A tryptophan, set on a strand among polar and nonpolar neighbours, is the most distinctive residue of this site on a DUF6318 domain-containing protein from Ruania. The binder is a 64-residue minibinder, and each step tests changes to the template, the best design so far. Every complex here is a computed model, so every binding outcome is a prediction and not a measurement.

Target: MGACTPSGEEPTPTAEPTSESPSPSGGSSGESTDERPEVEAPERPVEMGEETVEGAVAAAKYFMQLHPYINATGDFTEWDALVDQRCVNFCAAARSDADELHDAGGYSIGGDVEFLSESGDGPYDVDSLENAYVVDLSVRFAASEDVSGDGSRQSYEAGEVDFRVALIWSDGDWAVVDAWTPEAE

Starting binder: MEAVIFFLLEEIERMYRAFRKFDRPYVKYFEEQLESGNDEALAYAREQYELRKRLDKEFRERRR

A model of the two together, with the target as the first chain:
């Protein structure tokens, strides 16, 4: 709350102009002549507001949509809000990869995801997790291209992957605690 | 300790193959953790790997 507010520092009223937009990282898009795309953040689906299997599925899909978004923009705000620190394999590697790309002045293009199938189950109580949910997704992702800060480019083909996401509901919100490719049977 | 690192690296390669986007930054990330001596992050990764195996088993066994 903030009685004394806090926020006084308010961070936001200035919404911004003053403290952000600085250099061209997106702010002066016209300068690059090339095509650093404007990428919109995925929206939180309404269903993920509830602790249900459908909510877990929605949260997992939202998580997967954030992956190309952080690669394209380097904006980790929503990723960091959703991903629990214990998700250290895929999540940490994906975060570090995007962070390194953007710290060097690069970005990614493409890689949008399409969900071919989805299913979830839960809750489970396993080990130290209570009320965990597991979601299987079959995902098609578009071709992508990384543009490095020195201008070099690396292309990646479109593909399909089966992916499993584990989530918990804690304090009124979802947290992704792991993501992996399940072993084939 | 080092065995845990090899398990993590093997899992990351499996994820890379699944995405067909084999970019070594993921492998580099874990190599940097090893070099920096970030034992806490590695312990969390080991716990997460073991938890994942249990979730796979439960999911398979509870639903056909």
């Amino acid at each position: 709350m903030g009685a004394c507010t806090p926020s006084g520092e308010e961070p936001t009223p200035t919404a911004e102009p003053t403290s952000e937009s600085p250099s061209p990282s997106g702010g002066s898009s016209g300068e690059s002549t090339d095509e650093r795309p404007e990428v919109e953040a995925p929206e939180r689906p309404v269903e993920m507001g509830e602790e249900t299997v459908e909510g877990a599925v929605a949260a997992a899909k939202y998580f997967m949509q954030l992956h190309p978004y952080i690669n394209a923009t380097g904006d980790f705000t929503e990723w960091d809000a959703l991903v629990d620190q214990r998700c250290v394999n895929f999540c940490a590697a994906a975060r570090s990869d995007a962070d390194e790309l953007h710290d060097a002045g690069g970005y990614s293009i493409g890689g949008d995801v399409e969900f071919l199938s989805e299913s979830g189950d839960g809750p489970y109580d396993v080990d130290s997790l209570e009320n965990a949910y597991v979601v299987d997704l079959s995902v098609r992702f578009a071709a992508s291209e990384d543009v490095s800060g020195d201008g070099s480019r690396q292309s990646y083909e479109a593909g399909e992957v089966d992916f499993r996401v584990a989530l918990i509901w804690s304090d009124g919100d979802w947290a992704v605690v792991d993501a992996w490719t399940p072993e084939a049977e | 300790m080092e065995a845990v690192i090899f398990f993590l690296l093997e899992e990351i390669e499996r994820m890379y193959r699944a995405f067909r986007k084999f970019d070594r930054p993921y492998v580099k990330y874990f190599e940097e953790q090893l070099e920096s001596g970030n034992d806490e992050a590695l312990a969390y990764a080991r716990e997460q790997y073991e938890l994942r195996k249990r979730l796979d088993k439960e999911f398979r066994e509870r639903r056909r």

## Step 1: Positions 15, 45 and 62

What do Met15→Phe, Ala45→Met and Arg62→Lys do to the binder? Together they are predicted to be neutral. Neither design settles into a reliable pose, so there are no contacts to compare, and the starting design remains the template.

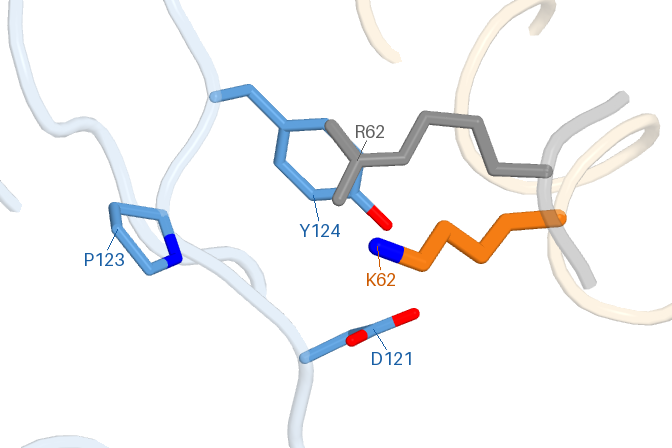
Arg62→Lys near the target's Asp121, Pro123 and Tyr124, with the old side chain gray, the new one orange and target residues blue. Dashes in these pictures mark polar contacts in a single prediction; the text follows the consensus of the predictions, so the two can differ.

## Step 2: Position 21

How does Lys21→Arg, in the binder's second helix, fare? It is predicted to improve binding and is kept. A credible pose now appears, with Arg21 forming salt bridges to the target's Asp97 and Asp146 and resting on its Tyr156. Arginine's broad, flat tip may suit this acidic, aromatic patch better than lysine's amine.

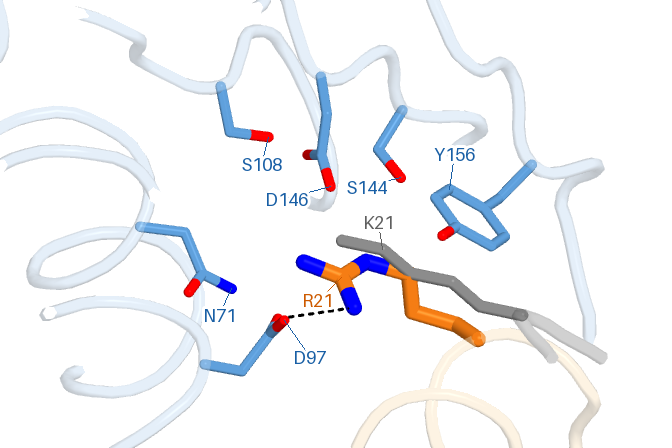
Lys21→Arg with the target's Asp97, Asp146 and Tyr156.

## Step 3: Position 52

What follows from Arg52→Ser in the third helix? The change is predicted to be beneficial and joins the template. A salt bridge to the target's Asp178 becomes a hydrogen bond, while packing on its Trp180 persists. The shorter side chain may let the helix sit closer: binder Gln48 now meets target Asn89, although binder Arg14 and Tyr26 lose contacts.

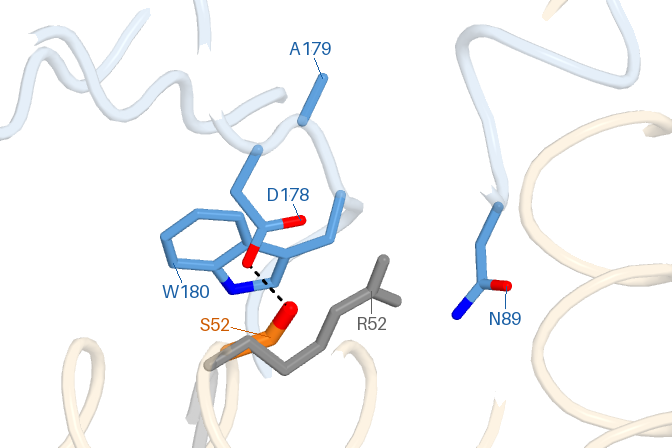
Arg52→Ser beside the target's Asp178 and Trp180.

## Step 4: Position 21

What happens with Arg21→Met? It is predicted to be neutral, and the template stands. The pose shifts, and Met21 lies against the target's Phe163 where arginine lay against Tyr156. Binder Phe22 and Asp23 find new contacts, which may compensate. A positive charge here therefore seems dispensable.

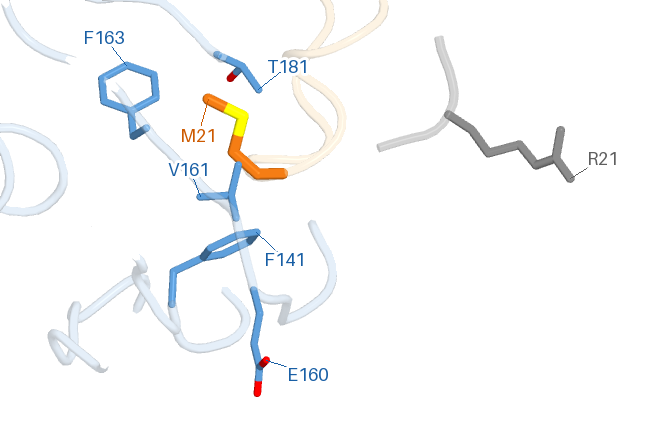
Arg21→Met near the target's Phe141, Val161 and Phe163, with the old binder laid onto the new pose.

## Step 5: Positions 26, 59 and 62

How do Tyr26→Phe, Phe59→Ile and Arg62→Val act together? They are predicted to impair binding severely and are discarded. No dependable pose remains. In the template, Tyr26 hydrogen-bonds to the backbone of target Asn89, Phe59 covers a patch including target Val134 and Arg164, and Arg62 pairs with target Asp121. Valine cannot form that salt bridge, but this step cannot single out a cause.

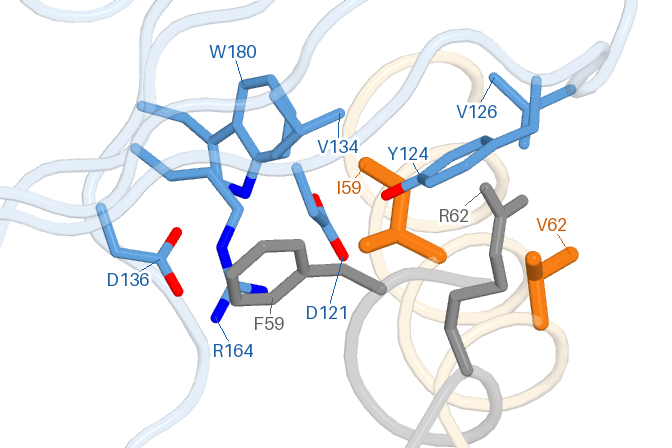
Phe59→Ile and Arg62→Val near the target's Asp121, Tyr124, Val134 and Arg164.

## Step 6: Position 51

What does Leu51→Ile do in the third helix? It is predicted to be deleterious, so leucine stays. Leucine packs against the target's Leu129, whereas isoleucine only grazes the stretch from Val126 to Leu129. Binder residues 45, 48 and 52 also lose contacts with target Asn89 and Asp178. Branching nearer the backbone may shorten the reach and unsettle the helix.

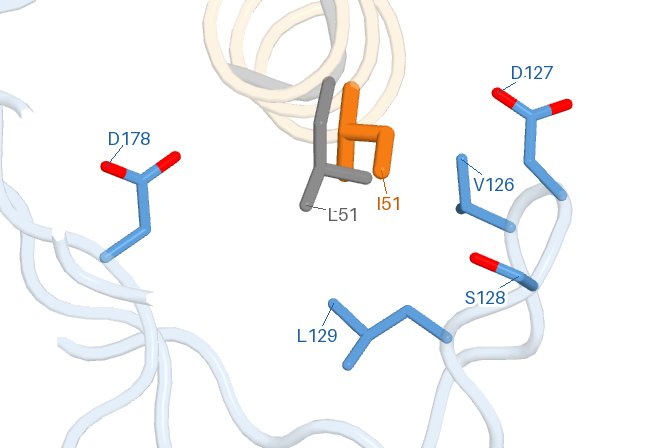
Leu51→Ile beside the target's Val126 and Leu129.

## Step 7: Position 55

What comes of Leu55→Tyr, one turn along? A large impairment of binding is predicted, and the change is dropped. Leucine nestles against the target's Val126 and Trp180, but with tyrosine the model finds no convincing pose. The rigid, polar-tipped ring probably does not fit this space.

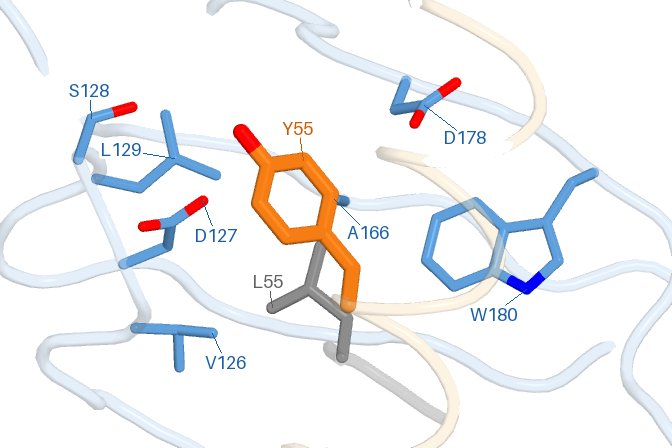
Leu55→Tyr with the target's Val126 and Trp180.

## Step 8: Position 26

How does Tyr26→Phe fare alone? It is predicted to improve binding and is carried forward. The second-helix ring gives up its hydrogen bond to the target's Asn89 backbone and packs on Asn89 as well as Ala93. Binder Phe30 and Ser52 gain contacts too. Packing seems to matter more here than the hydroxyl, and the loss in step 5 probably involves the other changes.

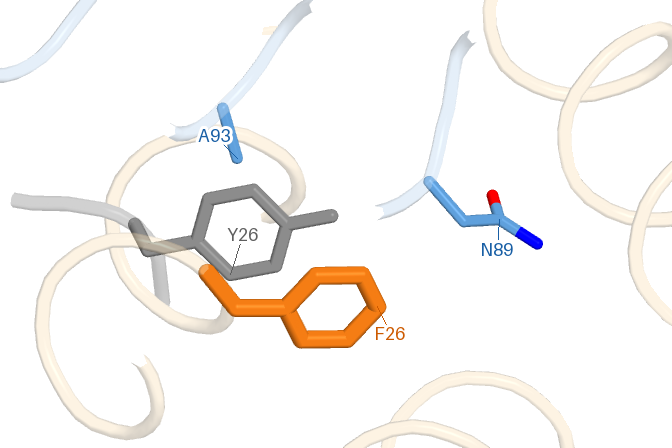
Tyr26→Phe against the target's Asn89 and Ala93.

## Step 9: Position 16

What is the effect of Tyr16→Phe in the first helix? It is predicted to be neutral, so tyrosine remains. The hydrogen bond to the target's Ala179 backbone disappears, but the ring still touches its Phe90, Phe163 and Trp180. This suggests that the ring does most of the work.

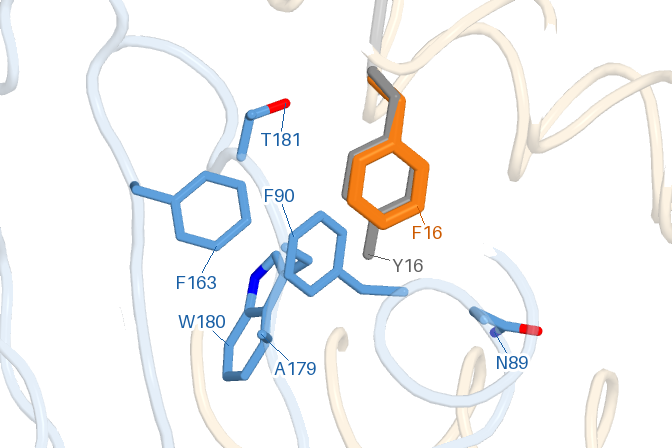
Tyr16→Phe among the target's Phe90, Phe163, Ala179 and Trp180.

## Step 10: Positions 25 and 45

What do Pro25→Ala and Ala45→Met bring? The pair is predicted to be beneficial, and both enter the template. Ala25 touches the target's Asp97 as proline did, while Met45 keeps a backbone hydrogen bond to target Asn89 and adds packing on it. Binder Met15 also gains a backbone bond with target Thr181. Alanine may steady the second helix and methionine may fill space, but their contributions cannot be separated.

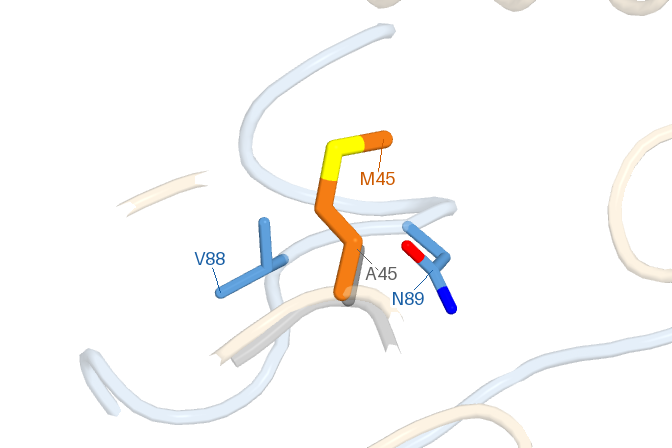
Ala45→Met beside the target's Val88 and Asn89.

## Step 11: Positions 44, 48 and 59

How does the third helix respond to Tyr44→Arg, Gln48→Asn and Phe59→Val? Binding is predicted to improve, and all three are adopted. Where tyrosine only brushed the target's Val88, Arg44 packs on it and bonds to the Gln85 backbone. Asn48 keeps hydrogen bonds to the target backbone at Arg86, Val88 and Asn89, and trades one at Val177 for one to Asp178. Val59 still meets target Tyr124, Val134 and Arg164 but leaves Asp121 and Asp136. Better polar pairing may explain the gain, though no single change can claim it.

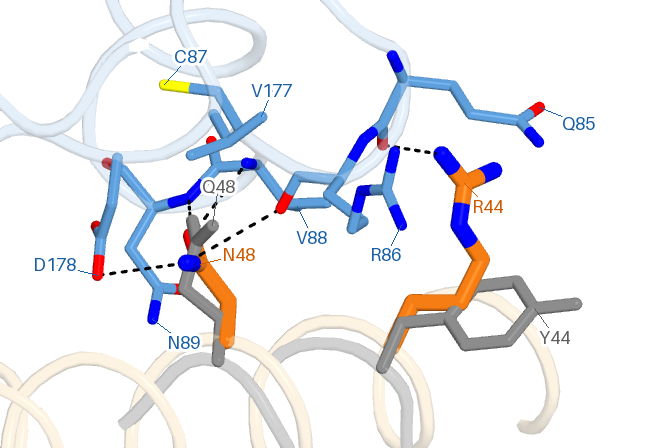
Gln48→Asn and Tyr44→Arg along the target's Gln85 to Asn89, with Asp178.

## Step 12: Positions 19, 29 and 52

What results from Phe19→Met, Tyr29→Val and Ser52→Met? The set is predicted to be strongly deleterious and is rejected. Phe19, in a binder loop, contacts the target's His67, Phe90, Phe141 and Phe163, of which methionine keeps only Phe141. Val29 hardly reaches Ala92, Ala93 and Ser96, the target helix residues that tyrosine covered. Met52 loses the hydrogen bonds to target Asp178. Any of these losses could contribute.

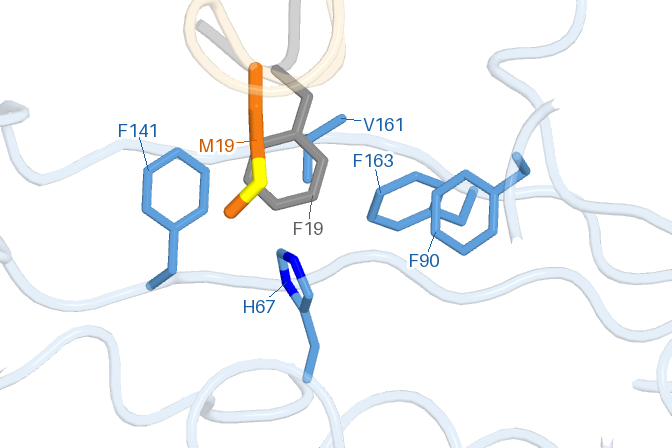
Phe19→Met near the target's His67, Phe90, Phe141 and Phe163.

## Step 13: Positions 15 and 18

How do Met15→His and Ala18→Val fare? They are predicted to impair binding, leaving the template as it is. His15 still packs on the target's Trp180 but keeps only part of the hydrogen bonding to Thr181. Val18 gains packing on target Val161 and Phe163, while binder Tyr16 loses its contact with Phe163 and its bond to Ala179. The new side chains may be displacing that ring.

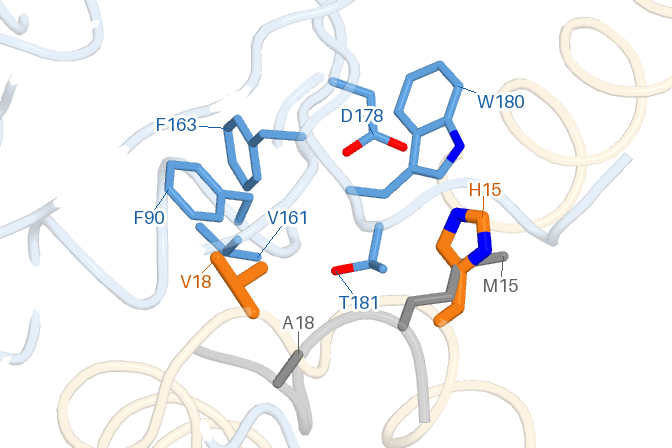
Met15→His and Ala18→Val near the target's Val161, Phe163, Trp180 and Thr181.

## Step 14: Position 15

What does Met15→Phe do alone? It is predicted to be deleterious and is not kept. Phenylalanine touches the target's Thr181, but loses methionine's backbone bonds to it and the packing on Trp180. Binder Tyr16 also parts from target Asn89 and Phe90. A flexible chain seems to fit here better than a rigid ring.

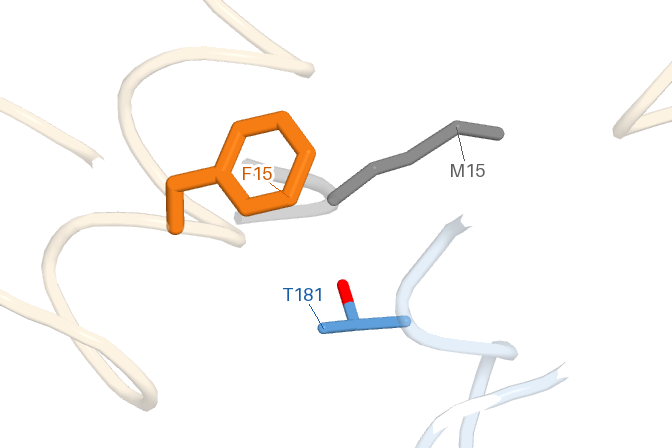
Met15→Phe beside the target's Thr181, with the old binder laid onto the new pose.

## Step 15: Positions 16, 19 and 24

What happens with Tyr16→Val, Phe19→Thr and Arg24→Val? Together they are predicted to impair binding and are set aside. Val16 makes no lasting contact, Thr19 merely skims the target's Tyr156, and Val24 keeps Tyr156 but loses target Gln154. Removing both rings from the aromatic patch around target Phe90 and Phe163 is a plausible cause, although the changes are not tested separately.

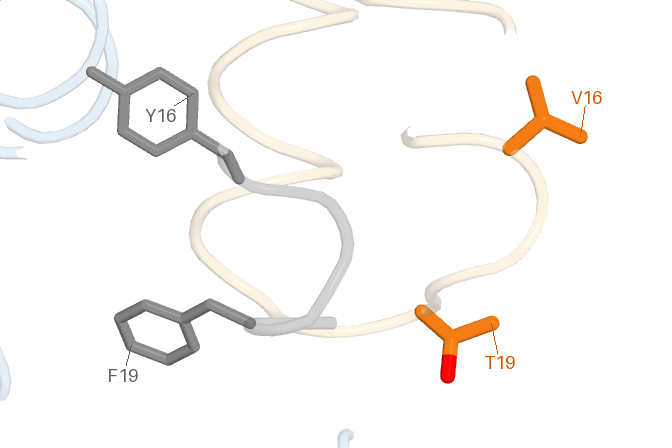
Tyr16→Val and Phe19→Thr, with the old binder laid onto the new pose and no target residue close enough to draw.

## The overall best

The template from step 11 is the best design, with a confidently modelled interface and far better predicted binding than the start. It carries Lys21→Arg, Pro25→Ala, Tyr26→Phe, Tyr44→Arg, Ala45→Met, Gln48→Asn, Arg52→Ser and Phe59→Val.

Final binder: MEAVIFFLLEEIERMYRAFRRFDRAFVKYFEEQLESGNDEALARMRENYELSKRLDKEVRERRR

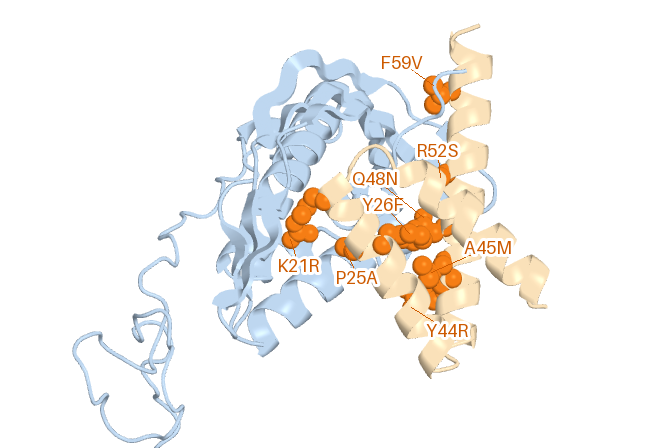
The final complex, with the target pale blue, the binder pale orange and side chains that differ from the start as orange spheres.

## What this target wants

The predictions favor a nonpolar core around the target's Trp180, Phe90 and Phe163, supplied by flexible methionine at binder position 15 and aromatic rings at 16 and 19. They favor leucine at 51 and 55, facing target Leu129 and Val126, and phenylalanine at 26 against target Asn89.

Around this core, the favored designs place small polar side chains at binder positions 48 and 52, bonding to target Asp178 and, from 48, to the backbone around Asn89. Arginine at 21 suits target Asp97 and Asp146, though methionine does about as well in a shifted pose.

The predictions argue against phenylalanine at 15, isoleucine at 51 and tyrosine at 55. Less certainly, because these changes come in groups, they discourage removing the rings at 16, 19 and 29, enlarging Ser52, or giving up Arg62.